# Mutating a minibinder against a hemerythrin-like protein

The target was a hemerythrin-like domain-containing protein from a Planctomycetota bacterium, possibly a single domain of it.

Target sequence: MKFINEIDLILHELSENNLNYEDKAFKSKFELLDDLFLKQFMGENLLLLNEMTADCMNHKMDHDVMSNRLIKFKREVGESHEKRVHIVSEIQSWLINHVENFHS

Starting binder, 80 residues: MKPLKDMSEKELKEKKKEVKEALVETDDSEEIRKYSLLLVRIMKYLGATKKDINVVKQFLKYYGHPEFIEDVEEVENEEN

This is the structural model for those sequences.
């Protein structure tokens, strides 16, 4: 999990500074988070290449789930501060479950 | 190192695993280029599809090295 510590750091910063960030600053930090997730997924997908177990397929599918959600979240973080709080919390929950299910 | 053409399928699979792990972990641009090209060569000997090689190209794109994709394409088009 090469980028996991940096992802965790950004999620923590977004969670603690949710109400203090201007919309532009929040969206900029969120774009960095999105880029790091995509990098993390591409590295993991490379390692999983040609692995045909059910666990490997579920792992790649979980990446696709979050990638698709991140597209929606990127749009929604500009809509309200309430949505920002919910979105950051949902990503943190997904990450905890993803790490437990595939990286423990 | 033994030439790739002389490696068994088992040896190629073991080397593929080693190179994938090294590629994901390095931050050095010259190692990224070297390991991605080596990986594609190993994959070709193992009968990889264009879809499989595209995974390496997407990796290079998102890791900030789209300039190496042309090098991968040159290797992809080489005859073994």
């Amino acid at each position: 999990m090469k980028f996991i510590n940096e992802i965790d750091l950004i999620l923590h910063e977004l969670s603690e500074n949710n109400l203090n960030y201007e919309d532009k600053a929040f969206k900029s930090k969120f774009e960095l988070l999105d880029d790091l997730f995509l990098k993390q997924f591409m590295g993991e997908n490379l390692l999983l290449l040609n692995e045909m177990t059910a666990d490997c397929m579920n792992h790649k599918m979980d990446h696709d789930v979050m990638s698709n959600r991140l597209i929606k979240f990127k749009r929604e973080v500009g809509e309200s501060h309430e949505k920002r709080v919910h979105i950051v919390s949902e990503i943190q929950s997904w990450l905890i479950n993803h790490v437990e299910n595939f990286h423990s | 190192m033994k030439p790739l053409k002389d490696m068994s399928e088992k040896e190629l699979k073991e080397k593929k695993k080693e190179v994938k792990e090294a590629l994901v972990e390095t931050d050095d641009s010259e190692e990224i280029r070297k390991y991605s090209l080596l990986l594609v060569r190993i994959m070709k000997y193992l009968g990889a599809t264009k879809k499989d090689i595209n995974v390496v190209k997407q990796f290079l794109k998102y890791y900030g090295h789209p300039e190496f994709i042309e090098d991968v394409e040159e290797v992809e088009n080489e005859e073994n």

All structures and binding outcomes described here were computed rather than measured.

The site was a largely hydrophobic, helical surface comprising target residues F3, L38, K39, M42, G43, N45, L46, L47, L49 and N50, with K2 in a loop. The binder met it with three helices. Binder L23, L39, V55 and F59 gathered around target L46, binder M43 and D52 lay against target L49, and binder D27 formed a salt bridge with target K2.

## Variant 1: Y63N

The Y63N variant was predicted to bind about as tightly as the starting design. In binder helix 3, the tyrosine had rested against target F3 and K39 and hydrogen-bonded to the K39 backbone. The small, polar asparagine only grazed target F3, K39 and M42. New contacts from binder V24 to target L46 and binder F59 to target M42 may have offset the loss. Y63 was kept.

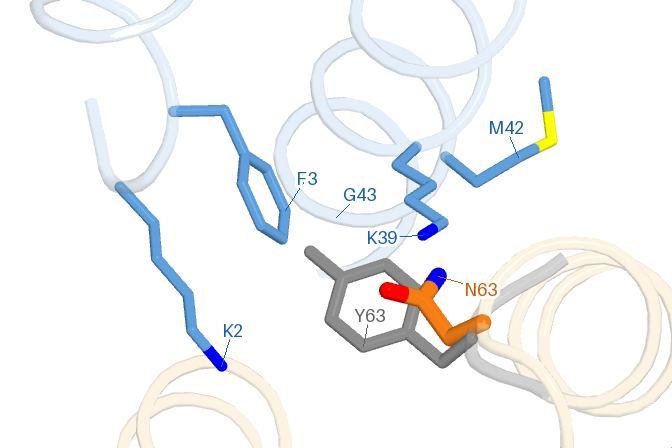
Y63N near target F3, K39 and M42, with the old side chain in gray, the new one in orange and target residues in blue. Here and below, any dashes link polar atoms that lie close in one sampled model; the discussion ignores those that don't recur across predictions.

## Variant 2: F59W

In the modelling, F59W appeared to compromise binding. The phenylalanine in binder helix 3 had covered target G43 and L46, whereas tryptophan touched M42 and L46. Having no side chain, glycine leaves a hollow on a helix where a ring can lie, and the larger indole may have fitted it poorly. The mutation was dropped.

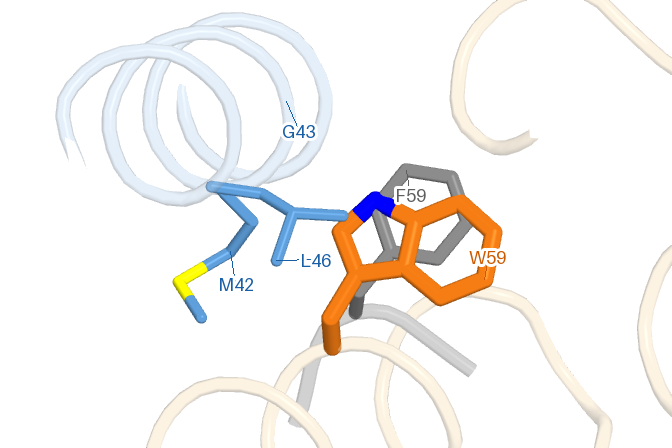
F59W beside target M42, G43 and L46.

## Variant 3: D52Q

The predicted effect of D52Q on binding was neutral. This residue in binder helix 3 stayed against target L49, and the longer glutamine also hydrogen-bonded to target N50. Binder V24 gained contact with target L46, but binder K16 lost its own bond to N50, so the target's asparagine had essentially changed partners. D52 was retained.

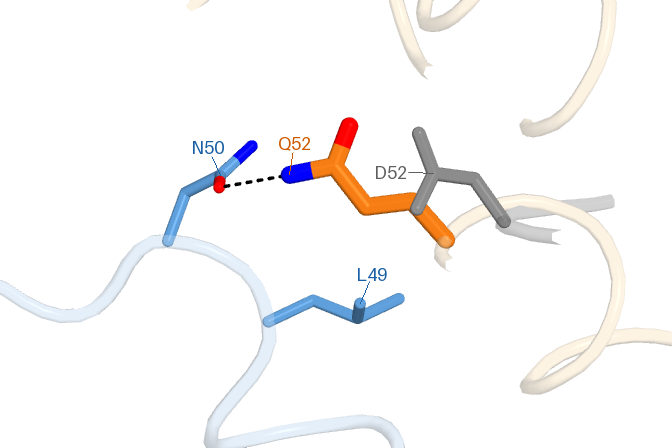
D52Q with target L49 and N50.

## Variant 4: F59W and Y62I

The variant combining F59W and Y62I was expected to bind about as well as the starting design. Binder W59 again touched target M42 and L46. Further along helix 3, isoleucine kept the tyrosine's contacts with target L38 and M42 and added K39. Binder V24 reached target L46 while binder V55 left it, and the bond from binder K16 to target N50 disappeared.

Since F59W alone had fared worse, the smaller residue at 62 may have helped accommodate the indole. Neither mutation was carried forward.

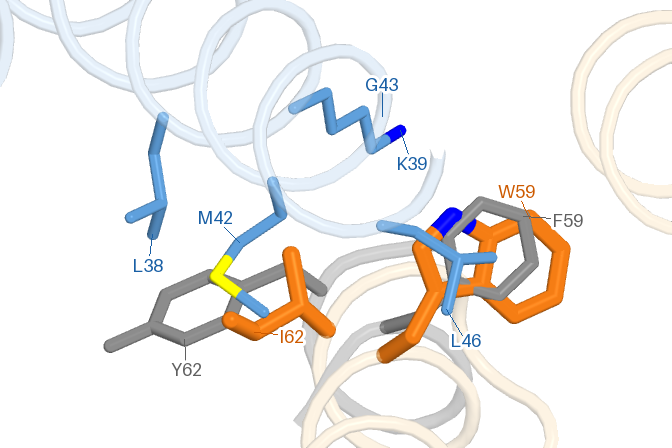
F59W and Y62I among target L38, K39, M42, G43 and L46.

## Variant 5: K16R and K20T

According to the computation, K16R with K20T boosted binding. Both lay in binder helix 1. Arginine preserved the hydrogen bond from position 16 to target N50. Binder K20 had touched target L47 and bonded to the backbone of L47 and L49; threonine gave up those bonds and nestled against L46 and L47.

Contacts also appeared between binder V24 and target L46, binder V55 and target N45, and binder F59 and target M42. The short threonine may have let the surfaces settle closer, although the two mutations were never separated. This variant became the best design so far.

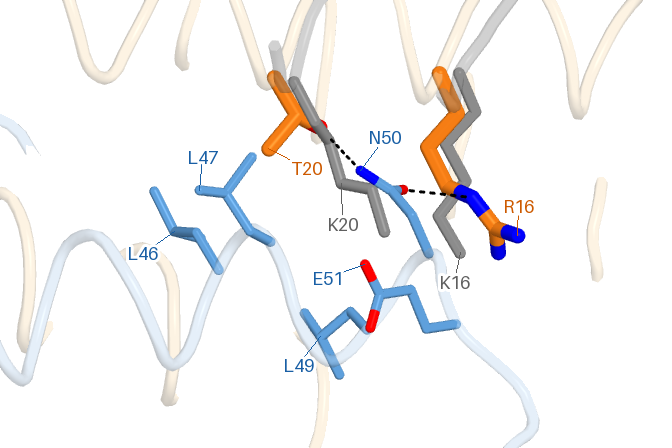
K16R and K20T beside target L46, L47, L49 and N50.

## Variant 6: D52Q

On this new background, the computed effect of D52Q was again neutral. Glutamine lay against target L49 as aspartate had, this time without bonding to N50. The negative charge at binder position 52 therefore seemed dispensable, but removing it offered no advantage, and D52 stayed.

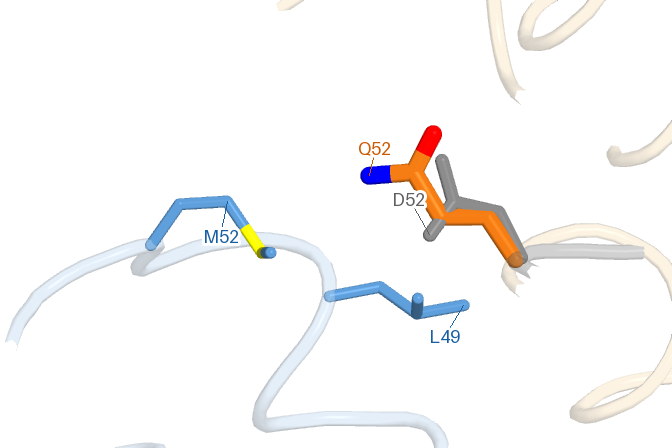
D52Q near target L49 and M52.

## Variant 7: Y63R

In the prediction, the Y63R variant bound roughly as tightly as the best design so far. Arginine touched target K2 and F3 but lost the tyrosine's packing and hydrogen bond with target K39. Binder V24 also lost its backbone bond to target K2, and binder D52 its contact with target L49. The contacts did not explain why these losses cost so little. The mutation was not adopted.

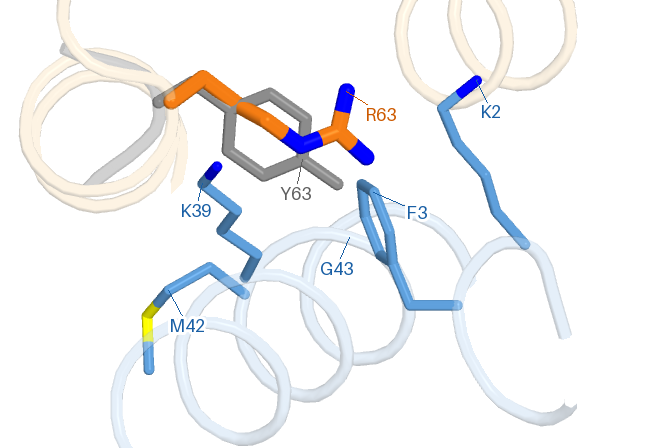
Y63R near target K2, F3 and K39.

## Variant 8: P66A

P66A appeared neutral for modelled binding. Alanine generally favors helices more than proline does, but this position in binder helix 4 made no lasting contact with the target as either residue. The proline remained.

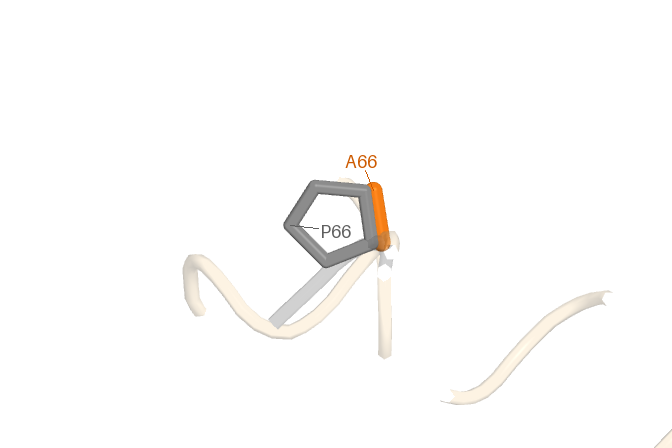
P66A, with no target residue close enough to be drawn.

## Variant 9: K17Q and T20R

The combined effect of K17Q and T20R on predicted binding was negative. In binder helix 1, K17 had leaned on target N50, whereas glutamine merely brushed L47. Arginine at 20 still touched target L46 and L47, adding hydrogen bonds to the L46 and L49 backbone and a salt bridge with target E51. Binder T26 gained a backbone bond to target K2.

However, binder R16 lost its bond to target N50, binder V24 left target L46, and binder V55 left target N45. The new polar interactions, which must compete with water, may not have repaid these losses. Neither mutation could be blamed individually, and both were dropped.

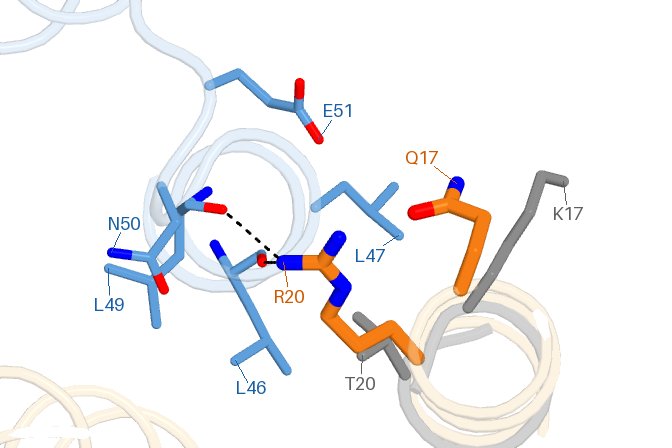
K17Q and T20R with target L46, L47, L49, N50 and E51.

## Variant 10: K10A

The K10A variant was computed to bind much like the best design so far. Position 10 in binder helix 1 lay outside the interface before and after, so removing its charge disturbed no target contact. K10 was kept.

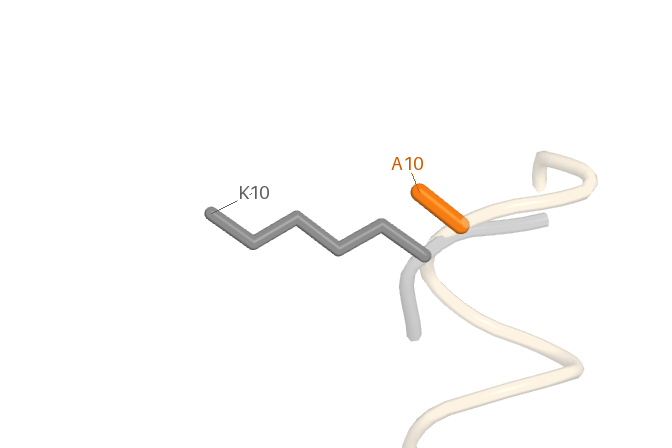
K10A, with no target residue near enough to appear.

## Variant 11: K34E and Y63R

The modelling suggested that K34E with Y63R left binding about the same. The charge reversal in binder helix 2 involved no persistent target contact. Binder R63 again traded target K39 for K2 while keeping F3, and binder V24 again lost its backbone bond to target K2. The outcome matched Y63R alone, implying that K34E added little. Neither was retained.

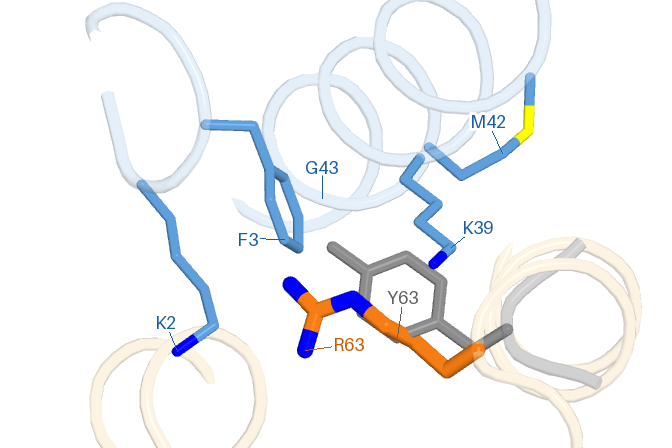
Y63R with target K2, F3 and K39.

## Variant 12: Y62H

The expected effect of Y62H on binding was neutral. Histidine in binder helix 3 lay against target L38 and M42 just as tyrosine had, so a smaller, more polar ring seemed sufficient. Y62 stayed.

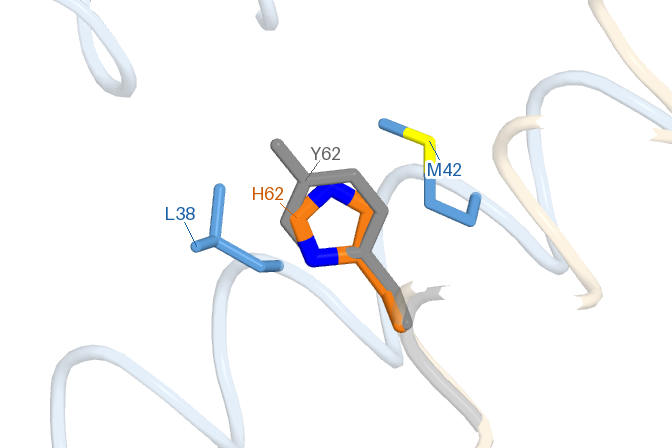
Y62H against target L38 and M42.

## Variant 13: Y62E

The Y62E variant was also predicted to match the best design so far. Glutamate touched target L38, K39 and M42, but brought its negative charge close to target D35. Nearby target K39 may have softened the repulsion, and the glutamate's methylene groups could still supply some packing. The mutation was not carried forward.

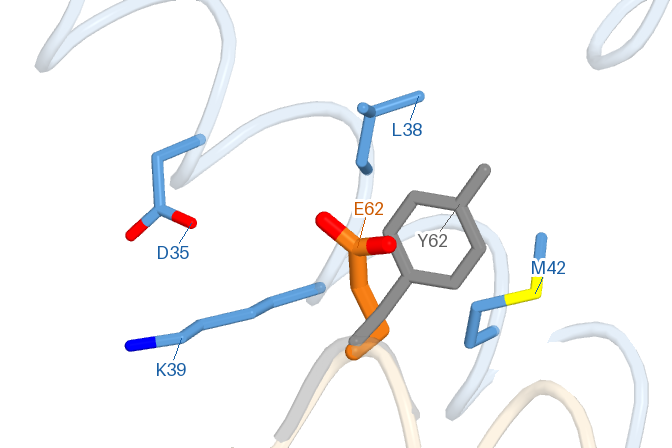
Y62E among target D35, L38, K39 and M42.

## Variant 14: L23R

In the computation, L23R severely compromised binding. Both side chains reached from binder helix 1 to target L46, so the contacts alone did not reveal the cause. Arginine probably introduced a charge into the hydrophobic cluster around L46, where shedding its water would be costly. The mutation was discarded.

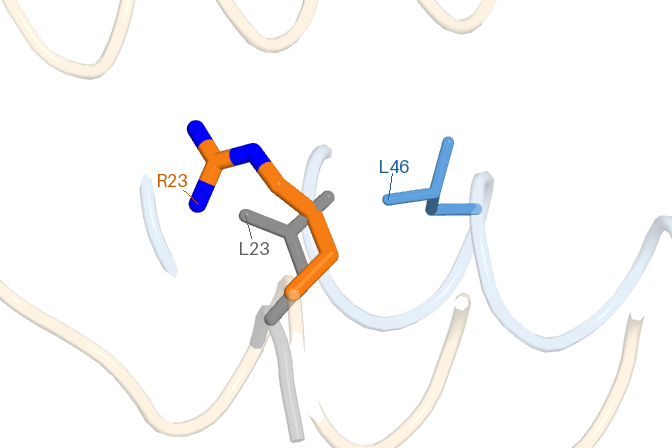
L23R beside target L46.

## Variant 15: Y63L

The effect of Y63L on predicted binding was strongly negative. Leucine kept no stable hold on the target, forfeiting the tyrosine's packing with target F3 and K39 and its hydrogen bond. The backbone bond to target K2 shifted from binder V24 to T26.

Lost contact was an incomplete explanation, since asparagine had been tolerated here in the starting design while scarcely touching the target. A purely nonpolar side chain that failed to pack may have been especially unsuitable. Y63 was kept.

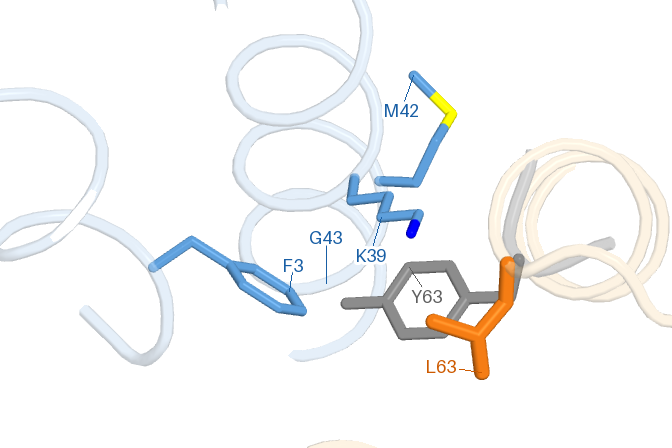
Y63L near target F3, K39, M42 and G43.

## Variant 16: L23M

The L23M variant was predicted to bind more tightly than the best design so far. Methionine kept the contact with target L46, and binder K17 gained a backbone hydrogen bond to target N50. Contacts were lost between binder T20 and target L47, binder V24 and target L46, and binder F59 and target M42, so the gain did not evidently come from more extensive packing.

Unbranched and flexible, methionine may have fitted around L46 better than leucine while avoiding the charge of arginine. This variant became the best design so far.

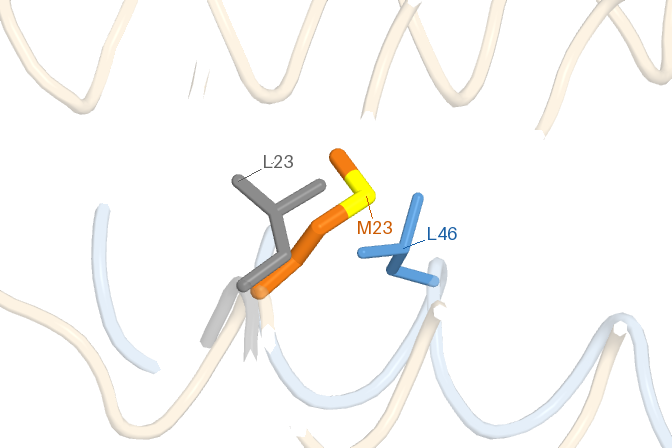
L23M against target L46.

## Variant 17: Q58L and Y62F

Together, Q58L and Y62F appeared neutral for computed binding. In binder helix 3, position 58 only skimmed target M42 as either glutamine or leucine. Phenylalanine at 62 preserved the contacts with target L38 and M42, suggesting that the tyrosine hydroxyl was unnecessary. Neither mutation was kept.

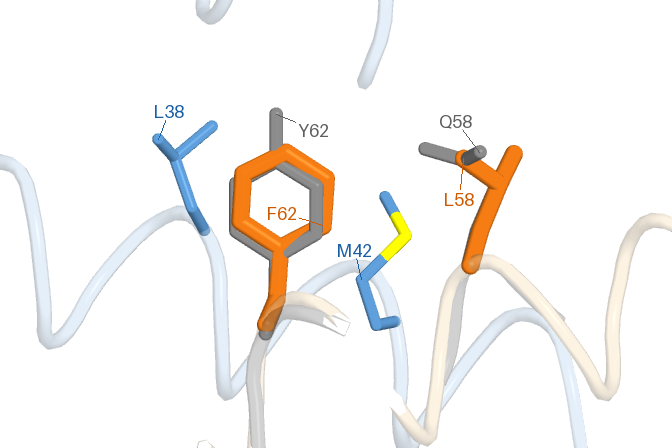
Q58L and Y62F near target L38 and M42.

## Variant 18: Y63W

The modelled effect of Y63W on binding was neutral. Binder Y63 by now touched target G43 as well as F3 and K39. Tryptophan preserved all of this, including the hydrogen bond to the K39 backbone, and also reached target K2, while binder V55 lost contact with target L46. There seemed to be room for a larger ring but no net reward, so tyrosine remained.

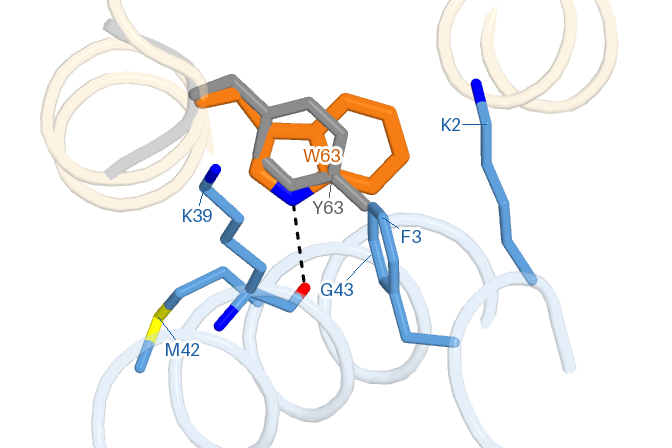
Y63W among target K2, F3, K39 and G43.

## Variant 19: L39R and F59W

The variant carrying L39R and F59W was expected to bind far less tightly than the best design so far. In binder helix 2, arginine replaced the leucine's packing against target L46 with a hydrogen bond to its backbone. Binder W59 once more exchanged target G43 for M42. Binder T20 regained target L47 and binder T26 bonded to target K2, but binder K17 and T20 both lost their hold on target N50.

A charge beside L46 was a plausible cause, as with L23R, but F59W had been unfavorable by itself and may have shared the responsibility. Both were dropped.

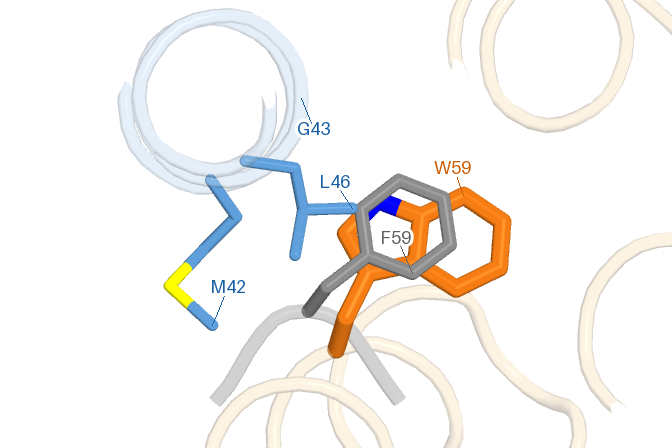
F59W near target M42, G43 and L46.

## The final design

The best design overall was variant 16, carrying K16R, K20T and L23M, all in helix 1. It was predicted to bind far better than the starting design, and its interface was modelled with confidence.

Final sequence: MKPLKDMSEKELKEKRKEVTEAMVETDDSEEIRKYSLLLVRIMKYLGATKKDINVVKQFLKYYGHPEFIEDVEEVENEEN

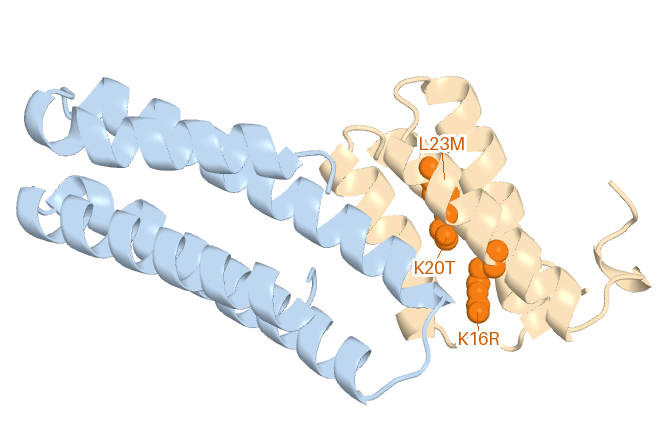
The final complex, with the target in pale blue, the binder in pale orange and the side chains that differ from the start as orange spheres.

## What this target wants from a binder

The predictions favored an uncharged cluster around target L46, built from binder T20, M23, L39, V55 and F59. Methionine was the best residue tried at 23, and phenylalanine suited 59, over target G43. Beside this cluster, binder V24 covered target G43 and L47, and binder M43, D52 and V55 met target L49. Polar contacts lined the edges: binder R16, K17 and T20 hydrogen-bonded to target N50, and binder D27 paired with target K2.

At binder position 63, tyrosine or tryptophan provided both packing and a bond to the target K39 backbone, although asparagine and arginine were tolerated. Position 62 accepted varied side chains against target L38 and M42, while the changes at 10, 34, 52, 58 and 66 made little difference.

The predictions argued most clearly against arginine at 23 and leucine at 63, and against tryptophan at 59 while Y62 was present. Arginine at 20 or 39 was also suspect, though each was tested only in a pair. Around target L46, well-fitted hydrophobic packing appeared more valuable than additional charged contacts.